# Antibody variants against an ABC-type transport auxiliary lipoprotein

The target is an ABC-type transport auxiliary lipoprotein component domain-containing protein from bacteria.

Target sequence: MNTFWKFQAAAAALLLAAACSIIPESEPVQLLDPQLPSPSAAGQSVAWTLNVTRPESDPARDSSRVLVRTGEGRLQVHATARWVAAAPELLRTRLVRYLRDSQRIAQVSAGAAGMDRTLALDLRAFELVETDDGRLEAEIRLEARLYDSRSAELMARQLFQARRAIGGAGAAEIVDGFESVFGEVIPALADWLSD

Starting antibody Fv, with its heavy (H:) and light (L:) chains each numbered sequentially: VH: QVQLVQSGAEVKKPGASVKVSCKASGYTFTKLSIHWVRQAPGQGLEWMGRIYPGDGDTKYAPRLQDRVTMTRDTSTSTVYMELSSLRSEDTAVYYCARNDYRRKGSSGALAYWGQGTTVTVSS VL: DVVMTQSPLSLPVTLGQPASISCKSSQSLLTTEPNTLLNWFQQRPGQSPRRLIYKGSNRASGVPDRFSGSGSGTDFTLKISRVEAEDVGVYYCMQTFLEPYTFGQGTRLEIK

Modelled complex:
């Protein structure tokens, strides 16, 4: 076997190995699963049953992308963080669980027919907001409309919102911020439903 | 024009406290955070914390949070940094620095710096 | 805390020649592409620090175009295309991805 041929084969193998090492390293995506605290002691309860429909939202917000509003109409996507579910569904899941655990409403469903009332939600913000100061805040803005399911009569309407500053753009800070804004918006909505 | 003017040099004994002022001008004082950064002789920069003058919200570096307090006086556009239980290793130049407005295309912290205040802690 | 590591710590340079300073973070500083929350500061002898670069690669107002920042989520570089006498000083990287904000150790640039 020719020594020159062995040298050419070794050189070709080294070039192939070098080409494989050029592949860009991607950053891992972190899935964010913000939770609510357990409900406080039960307050007033109601005897009627509730259906919670999937919240409406803009198409950009109807995803698992963690949105960042950077001002002047710009909306960007966090590079390495994602919600565990699309934001409307994440909100609905947390709200329904909270309502069931609080025992303030006789029965709560996510989409089932045959309930006395229907809660329709319009998710207007579910995002990080970059302030004029360059800090980040977690924000939820939500319109709630309560209907009689049989007659479709609008019984009540309320806007809910919360914003909380976060200590950075990392996954833990985003989760902590959204747990805080959930902890303001969802109990307030539950109280409003019980009136 | 944006200016951050700090109080004069201080000499303190161990165990004392020091309070450094930073007077802001040339912008809306309540809209932008002011940070404090210190530099020991021959050493690098250490972030101490920040205050948002609009509502007085503060965040401190964990190493210092038991000893540092930041306050503001909106009537004089002045922030204060107080460091208690002083030690010789607290000898440093103390800087205030301001964030920038995001909407002007600039971003991030520490866009404008005060002149620095020398604090010397010696027995 | 995010640890910021600079190299070299001392950088002697001949006037008119390029200089390059490396900064590495212990975790990614990428927020939204291409933005990273990495800043560069210059401290001339006896002066307060001055911001040179923000968001990884954006020059601050009044900074000469011979300064440029580049890098990826964890590895960053400050370049000076042609060093001038006024560039003598210490250069710091700083992350603003998480509080507490943290600086690199500094790189002292000197003229040979």
């Amino acid at each position: 076997m020719n020594t020159f041929w062995k040298f050419q084969a070794a050189a070709a193998a080294l070039l192939l190995a070098a080409a494989c090492s050029i592949i860009p390293e991607s950053e891992p995506v972190q899935l964010l699963d913000p939770q609510l605290p357990s409900p406080s002691a039960a307050g007033q309860s109601v005897a009627w049953t509730l259906n919670v429909t999937r919240p409406e939202s803009d198409p950009a917000r109807d995803s698992s992308r963690v949105l960042v509003r950077t001002g002047e109409g710009r909306l960007q996507v966090h590079a390495t963080a994602r919600w565990v579910a699309a934001a409307p569904e994440l909100l609905r899941t947390r709200l329904v669980r909270y309502l069931r655990d609080s025992q303030r409403i006789a029965q709560v469903s996510a989409g089932a027919a045959g309930m006395d009332r229907t809660l329709a939600l319009d998710l207007r913000a579910f995002e990080l907001v970059e302030t004029d100061d360059g800090r980040l805040e977690a924000e939820i803005r939500l319109e709630a409309r309560l209907y009689d399911s049989r007659s479709a009569e609008l019984m009540a309407r309320q806007l809910f919102q919360a914003r909380r500053a976060i200590g950075g753009a990392g996954a833990a800070e985003i989760v902590d911020g959204f747990e805080s804004v959930f902890g303001e918006v969802i109990p307030a909505l539950a109280d409003w439903l019980s009136d | 024009q944006v200016q951050l003017v700090q109080s004069g040099a201080e000499v303190k004994k161990p165990g004392a406290s020091v309070k450094v002022s930073c007077k802001a001008s040339g912008y809306t004082f309540t809209k932008l955070s002011i940070h404090w950064v210190r530099q020991a002789p021959g050493q690098g920069l250490e972030w101490m914390g920040r205050i948002y003058p609009g509502d007085g919200d503060t965040k401190y570096a964990p190493r210092l949070q038991d000893r540092v307090t930041m306050t503001r006086d909106t009537s004089t556009s002045t922030v204060y940094m107080e460091l208690s239980s002083l030690r010789s290793e607290d000898t440093a130049v103390y800087y205030c620095a301001r964030n920038d407005y995001r909407r002007k295309g600039s971003s991030g912290a520490l866009a404008y710096w005060g002149q620095g205040t020398t604090v010397t802690v010696s027995s | 805390d995010v640890v910021m590591t600079q190299s070299p710590l001392s950088l002697p340079v001949t006037l008119g020649q390029p200089a390059s300073i490396s900064c590495k973070s212990s975790q990614s500083l990428l927020t939204t592409e291409p933005n990273t929350l990495l800043n560069w500061f210059q401290q001339r002898p006896g002066q307060s620090p001055r911001r040179l670069i923000y968001k990884g690669s954006n020059r601050a107002s009044g900074v000469p175009d011979r300064f440029s920042g580049s890098g990826s989520g964890t590895d960053f570089t400050l370049k000076i295309s042609r060093v001038e006498a006024e560039d003598v000083g210490v250069y710091y990287c700083m992350q603003t991805f998480l509080e507490p904000y943290t600086f690199g150790q500094g790189t002292r640039l000197e003229i040979k």

Every structure and binding outcome here comes from computation rather than experiment.

## 1. H:Y52->F, H:N99->D, H:Y101->F and H:R102->S

Are these four mutations likely to harm binding?

Prediction: Yes, likely very harmful, so the starting design remains the parent sequence.

In the parent, H:Y52 rests against target D133 and R135, H:N99 hydrogen-bonds to D133, H:Y101 grazes D132, and H:R102 forms a salt bridge with E130. The variant cannot be placed reliably. Adding an acid and removing a base may suit this acidic patch poorly, but no single mutation can be blamed.

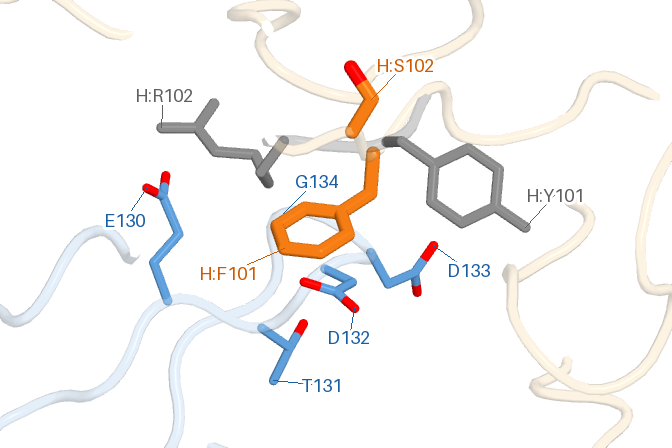
H:R102->S and H:Y101->F overlaid on the parent pose near target E130 to G134, with old side chains gray, new ones orange and target residues blue. In every panel, a dashed line is a polar contact in that particular model; the discussion ignores those that don't recur across predictions.

## 2. H:L32->F

What is the verdict on H:L32->F: tighter, looser or the same predicted binding?

Prediction: Much looser.

This CDR-H1 leucine lies against target D133. Phenylalanine is also hydrophobic, but its larger, rigid ring may not fit the same space. With no dependable pose for the variant, that remains an inference.

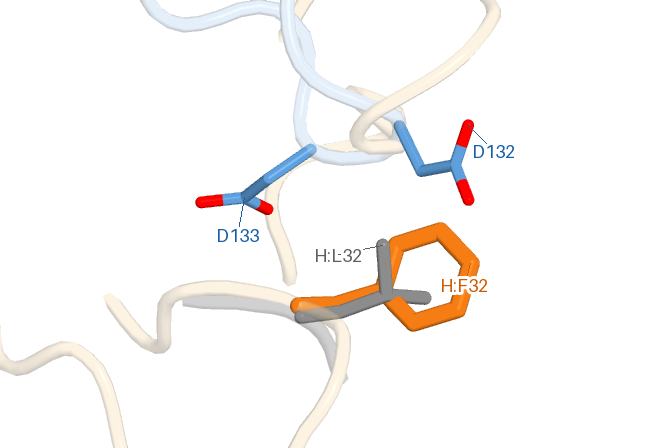
H:L32->F overlaid on the parent pose, beside target D132 and D133.

## 3. H: unchanged, L:K55->R

Is the L:K55->R variant expected to bind more tightly or more loosely than the parent sequence?

Prediction: More loosely, unfortunately.

The lysine, in CDR-L2, only brushes target E130, and arginine preserves its positive charge. The variant's placement is uncertain, and the contacts do not explain the loss.

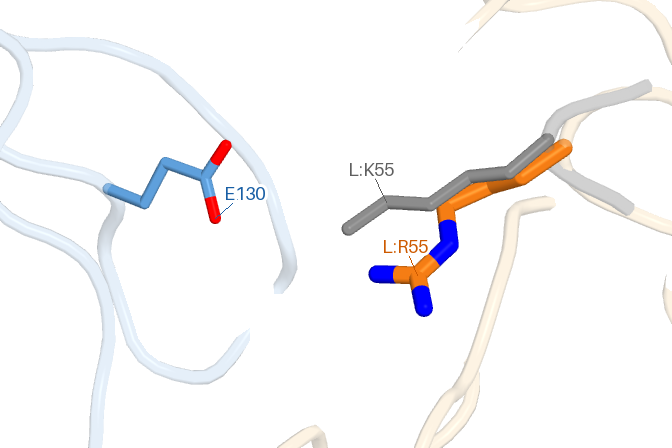
L:K55->R beside target E130.

## 4. H:K31->D

Is H:K31->D likely to hurt binding?

Prediction: No, likely beneficial, and the mutation joins the parent sequence.

Both lysine and aspartate make only marginal contact with target D133 from this CDR-H1 position. The charge reverses, but no new contact accounts for the improvement.

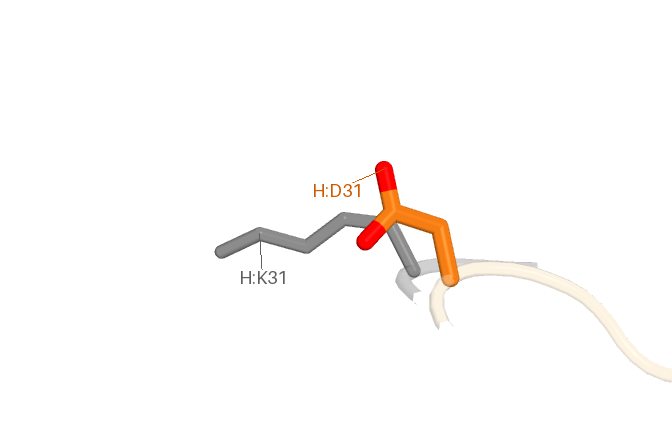
H:K31->D, with no target residue near enough to be drawn.

## 5. L:T31->L

Tighter, looser or the same: what is expected of L:T31->L?

Prediction: Much tighter. This mutation is carried forward alongside H:D31.

This CDR-L1 residue keeps its backbone hydrogen bond to target A79, while L:K55 gains a salt bridge with target E130. The larger, nonpolar leucine may help the light chain settle against the target, although its own contacts do not explain so large a gain.

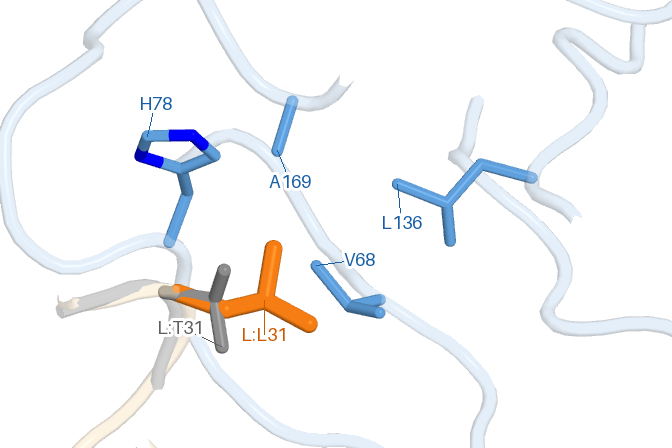
L:T31->L among target V68, H78, L136 and A169.

## 6. H:L32->D

Does H:L32->D strengthen or weaken predicted binding relative to the parent sequence?

Prediction: It weakens it greatly.

Leucine's packing against target D133 gives way to glancing contact with D132 and D133, and H:R102 loses its hold on target T70. As with phenylalanine, losing leucine's fit may be the problem, here probably compounded by placing a negative charge near the target's aspartates.

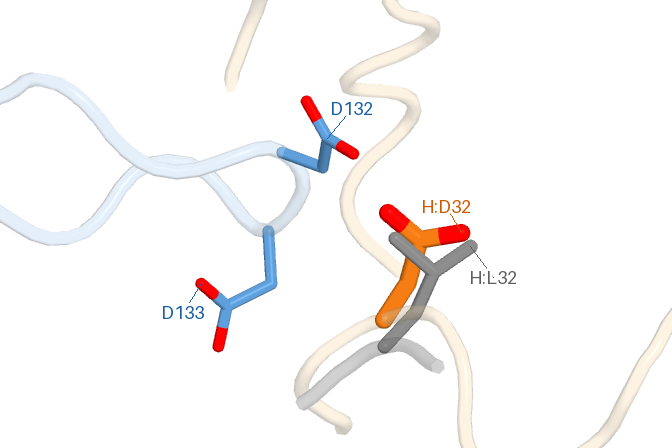
H:L32->D beside target D132 and D133.

## 7. L:T32->K

Is L:T32->K likely to be harmful to binding?

Prediction: Yes, likely very harmful.

This CDR-L1 threonine nestles against target V68, Q76 and V77 and hydrogen-bonds to Q76. Lysine keeps that bond and adds a salt bridge to target E130, but loses V77. Meanwhile, L:K55 loses its own bridge to E130. The long side chain seems to trade away a compact fit for an interaction the binder already has.

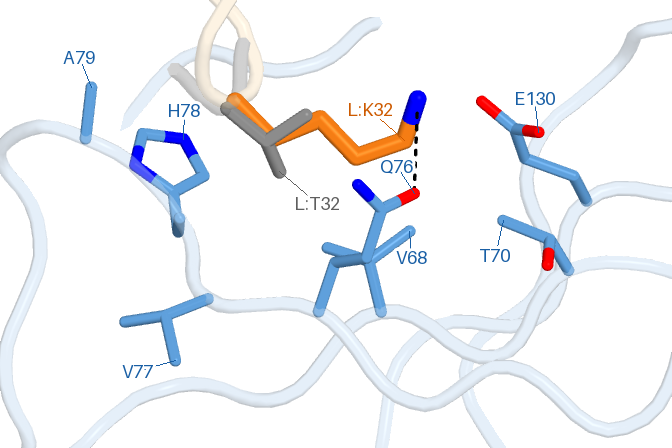
L:T32->K with target V68, Q76, V77, E130 and their neighbours.

## 8. H:L32->Y, H:R103->D, L:N35->L and L:E99->F

What is the verdict on this combination: tighter, looser or unchanged in the model?

Prediction: Much looser.

The pose shifts, and H:Y32, H:D103 and L:L35 make no lasting contact with the target. The salt bridge from H:R103 to target D132 disappears, and L:F99 touches target G167 without the former backbone hydrogen bond. H:Y101 gains packing on target D133 and G134, apparently too little to compensate. The mutations' individual effects cannot be separated.

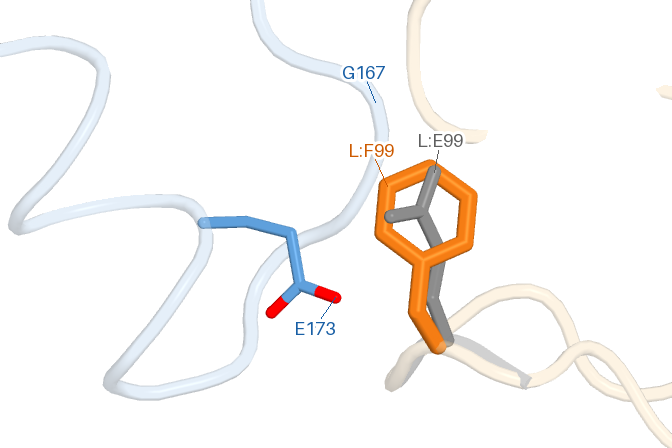
L:E99->F near target G167 and E173, with the parent overlaid on the variant's pose.

## 9. H:R102->E

Should we expect H:R102->E to bind more tightly or more loosely than the parent sequence?

Prediction: Neither; it binds about as well, and the parent keeps arginine.

Glutamate at this CDR-H3 position brings like charge close to target E130, and neighbouring H:R103 loses its salt bridge. Yet packing against target E130 and D132 survives, as does the backbone-to-backbone hydrogen bond with D132. Those features may matter more here than charge.

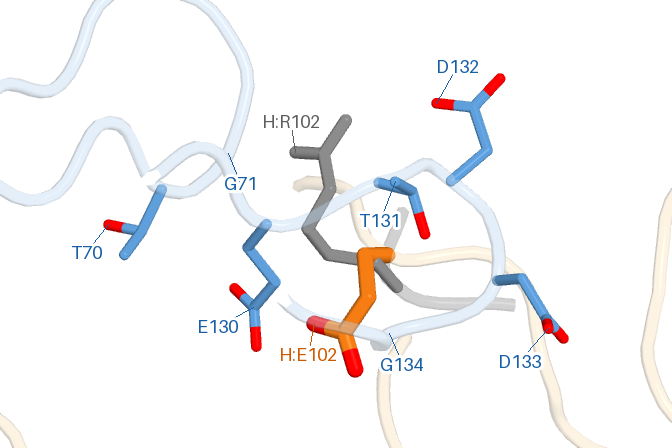
H:R102->E with target T70, G71 and E130 to G134.

## 10. L:F97->Q

Is L:F97->Q likely to damage binding?

Prediction: Yes, likely severely.

In CDR-L3, phenylalanine lies against target A169 and G170. Glutamine preserves the backbone hydrogen bond to A169 but loses the packing, and a new hydrogen bond from L:S28 to target E27 does not make up for it. Alanine and glycine offer a shallow surface that probably suits a nonpolar partner.

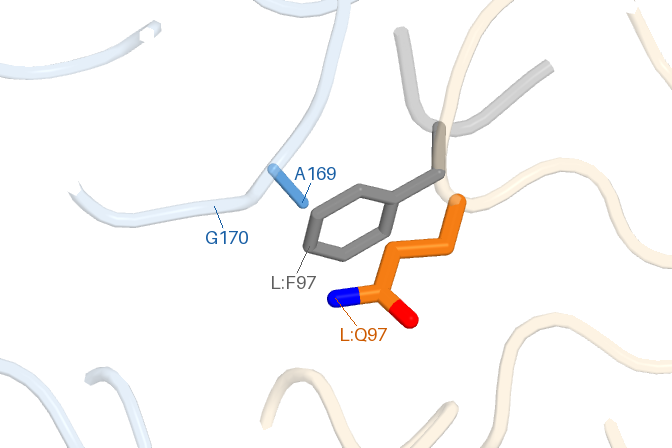
L:F97->Q beside target A169 and G170.

## 11. H:R103->Y

How does H:R103->Y leave predicted binding: tighter, looser or the same?

Prediction: Looser.

This CDR-H3 arginine holds target D132 through packing, a salt bridge and a backbone hydrogen bond. Tyrosine gives these up and merely skims target E72. Although H:R102 picks up a salt bridge to D132, direct contact from H:103 to that aspartate appears to be valuable.

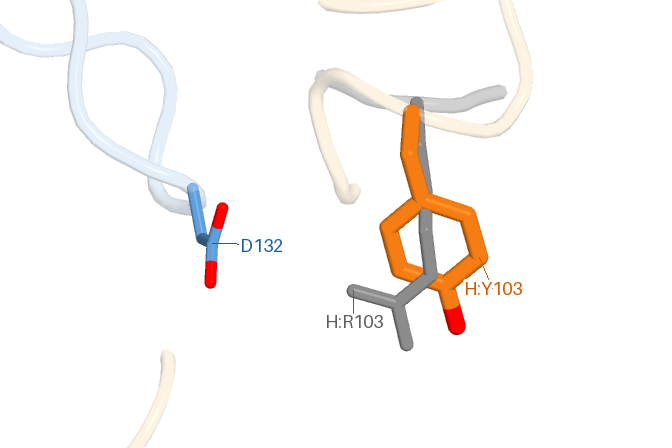
H:R103->Y beside target D132.

## 12. H:D31->E, H:L32->R, L:T32->I and L:E99->L

Is this variant expected to hold the target more tightly or more loosely than the parent sequence does?

Prediction: More loosely.

H:E31 stays peripheral, and H:R32 still meets target D133. L:I32 lacks threonine's hydroxyl and loses the hydrogen bond to target Q76, along with contact to V77. L:L99 loses the backbone bond to target G167, and H:N99 loses a bond to D133. Poorer hydrogen bonding may explain the result, though no mutation is isolated.

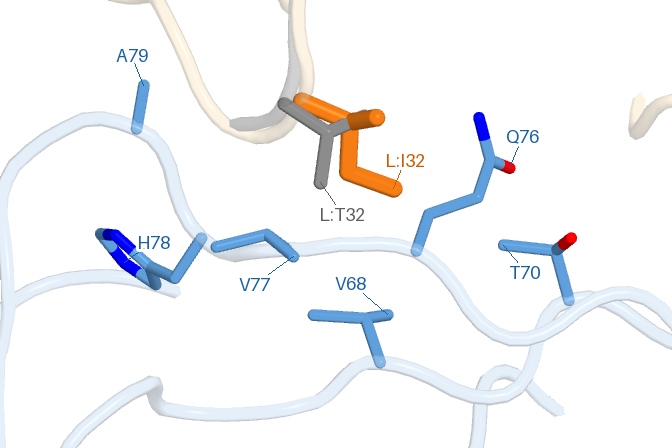
L:T32->I with target V68, T70 and Q76 to A79.

## 13. H:Y101->R, H:R103->Y, L:L31->F and L:E99->F

Are these mutations together likely to harm binding?

Prediction: Yes, likely harmful.

H:R101 gains a salt bridge to target D132, and L:F31 reaches target V68, H78, L136 and A169. However, H:Y103 leaves D132 for target G71 and E72, and L:F99 lacks the backbone bond to G167. H:R103->Y is unfavorable alone and may contribute here, so the value of the added contacts remains unclear.

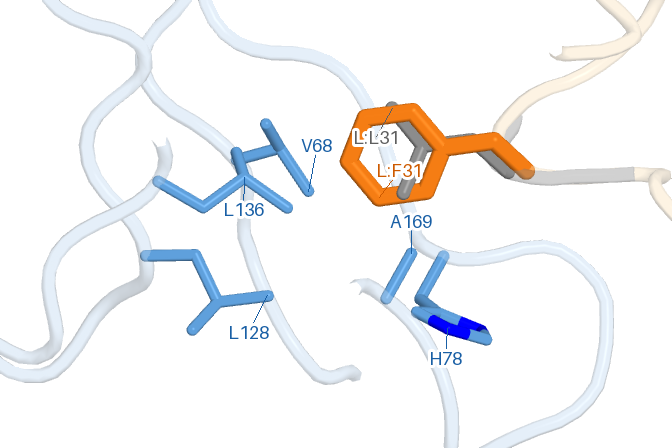
L:L31->F among target V68, H78, L128, L136 and A169.

## 14. H:L32->H, L:N35->Q, L:F97->M and L:E99->L

What is the call on this set: tighter, looser or the same predicted binding?

Prediction: Much looser.

H:H32 only grazes target D132 and D133, while L:Q35 remains at the fringe of target Q76. L:M97 keeps its contacts with target A169 but not G170, and L:L99 loses the backbone bond to G167. Replacing H:L32 is a plausible cause, given the single mutations there, but this variant cannot establish that.

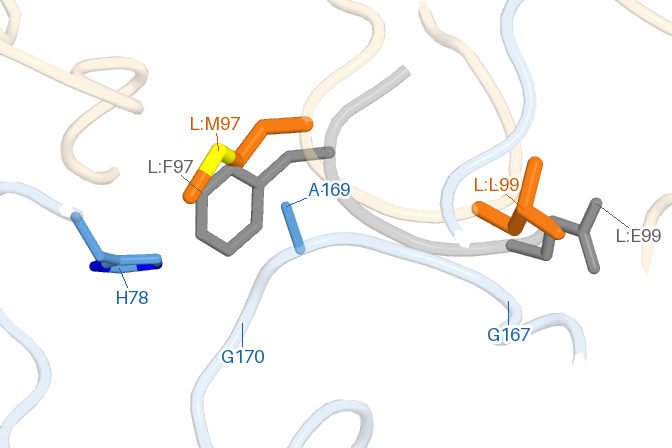
L:F97->M and L:E99->L with target H78, G167, A169 and G170.

## 15. L:F97->N

Compared with the parent sequence, is L:F97->N expected to bind more tightly or more loosely?

Prediction: Far more loosely.

Asparagine behaves like glutamine: the backbone bond to target A169 stays, while packing on A169 and G170 goes. Both variants also lose the contact between H:Y52 and target D133. The agreement suggests that L:97 needs a nonpolar side chain as well as a well-placed backbone.

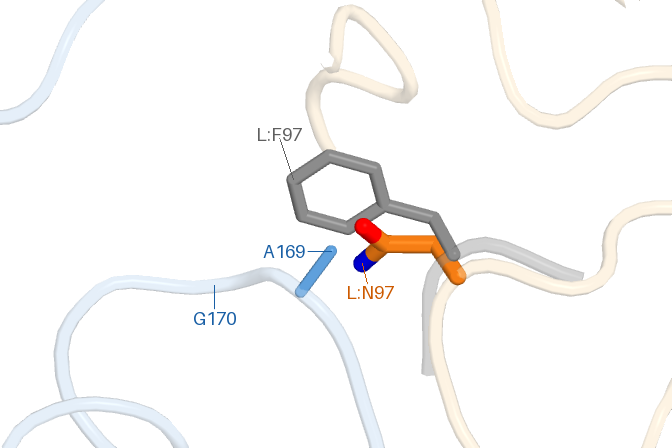
L:F97->N beside target A169 and G170.

## 16. H:R103->W, L:F97->M, L:L98->F and L:E99->Q

Is this combination likely to hurt binding?

Prediction: No, likely beneficial. All four mutations enter the parent sequence.

H:W103 gives up the salt bridge but, unlike tyrosine, stays against target D132. L:M97 rests on target A169 and makes backbone bonds to A169 and G170. L:F98 contacts target G170 in place of E173, while L:Q99 exchanges its backbone bond to G167 for one to E173. H:K59 also gains packing on target I166 and G167.

CDR-L3 seems to find a different fit along this glycine-rich loop, perhaps helped by removing a negative charge near target E173. The credit belongs to the set as a whole.

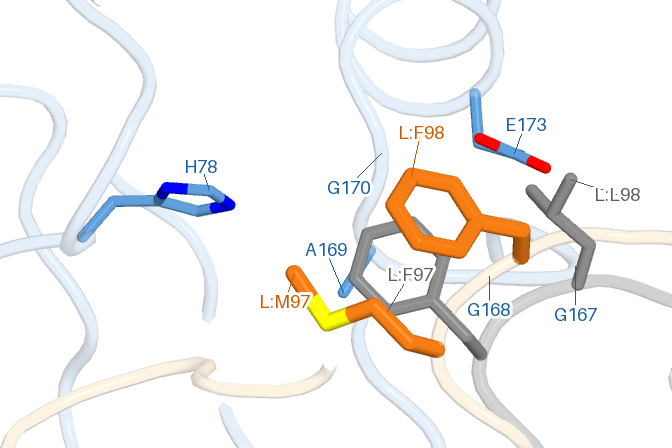
L:F97->M and L:L98->F with target H78, G167 to G170 and E173.

## 17. H:L32->H, H:W103->R, L:M97->F and L:F98->L

What is the verdict on these mutations: tighter, looser or the same predicted binding?

Prediction: Much looser, so the parent sequence stands.

The pose shifts, with H:H32 contacting target D132 instead of D133, and the restored H:R103 finding no stable partner. L:F97 lies on target A169 and G170 again and L:L98 on G168 and E173, but H:K59 loses I166 and G167. Histidine's effect cannot be separated from that of the three reversions.

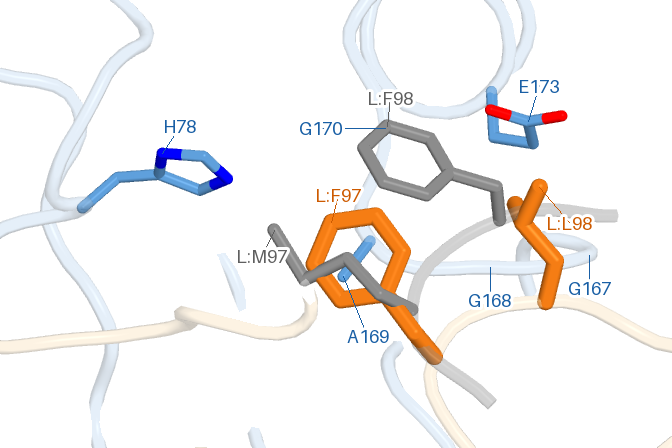
L:M97->F and L:F98->L with target H78, G167 to G170 and E173.

## What the predictions favor

Variant 16 is the best overall, with a confidently modelled interface and much better predicted binding than the start. It carries H:K31->D, H:R103->W, L:T31->L, L:F97->M, L:L98->F and L:E99->Q.

Final sequence: VH: QVQLVQSGAEVKKPGASVKVSCKASGYTFTDLSIHWVRQAPGQGLEWMGRIYPGDGDTKYAPRLQDRVTMTRDTSTSTVYMELSSLRSEDTAVYYCARNDYRWKGSSGALAYWGQGTTVTVSS VL: DVVMTQSPLSLPVTLGQPASISCKSSQSLLLTEPNTLLNWFQQRPGQSPRRLIYKGSNRASGVPDRFSGSGSGTDFTLKISRVEAEDVGVYYCMQTMFQPYTFGQGTRLEIK

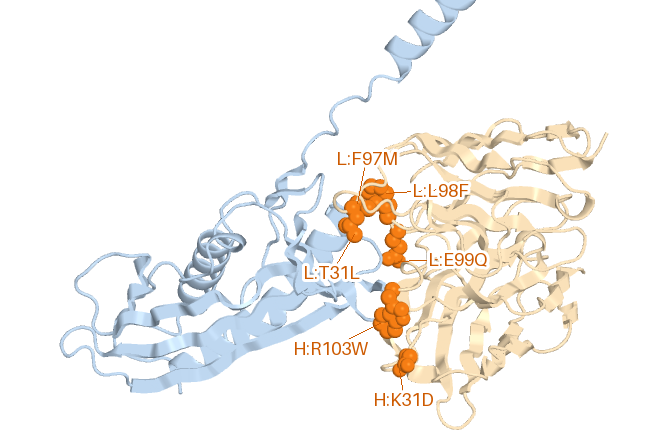
The final complex, with the target pale blue, the binder pale orange and side chains that differ from the start as orange spheres.

The heavy chain holds the target's acidic D132 and D133 loop. The predictions favor leucine at H:32, alongside hydrogen bonds from H:S33 and H:N99 and packing from H:Y52. H:103 does best with a side chain that stays on D132, either arginine or, in the final combination, tryptophan. Charge alone is a poor guide: H:102 tolerates glutamate with its backbone pairing intact, and H:31 prefers aspartate to lysine.

In the light chain, the predictions favor leucine at L:31, which touches target L136 in the final complex, a compact hydrogen-bonding threonine at L:32, and lysine over arginine at L:55. Against target G167 to G170, they favor a nonpolar L:97, either phenylalanine or methionine accompanied by L:F98 and L:Q99.

The changes to avoid are replacing H:L32, putting lysine at L:32 or tyrosine at H:103, and giving L:97 a polar amide. Leucine and phenylalanine at L:99 also deserve caution, since both lose the backbone bond to target G167, although they appear only in combinations.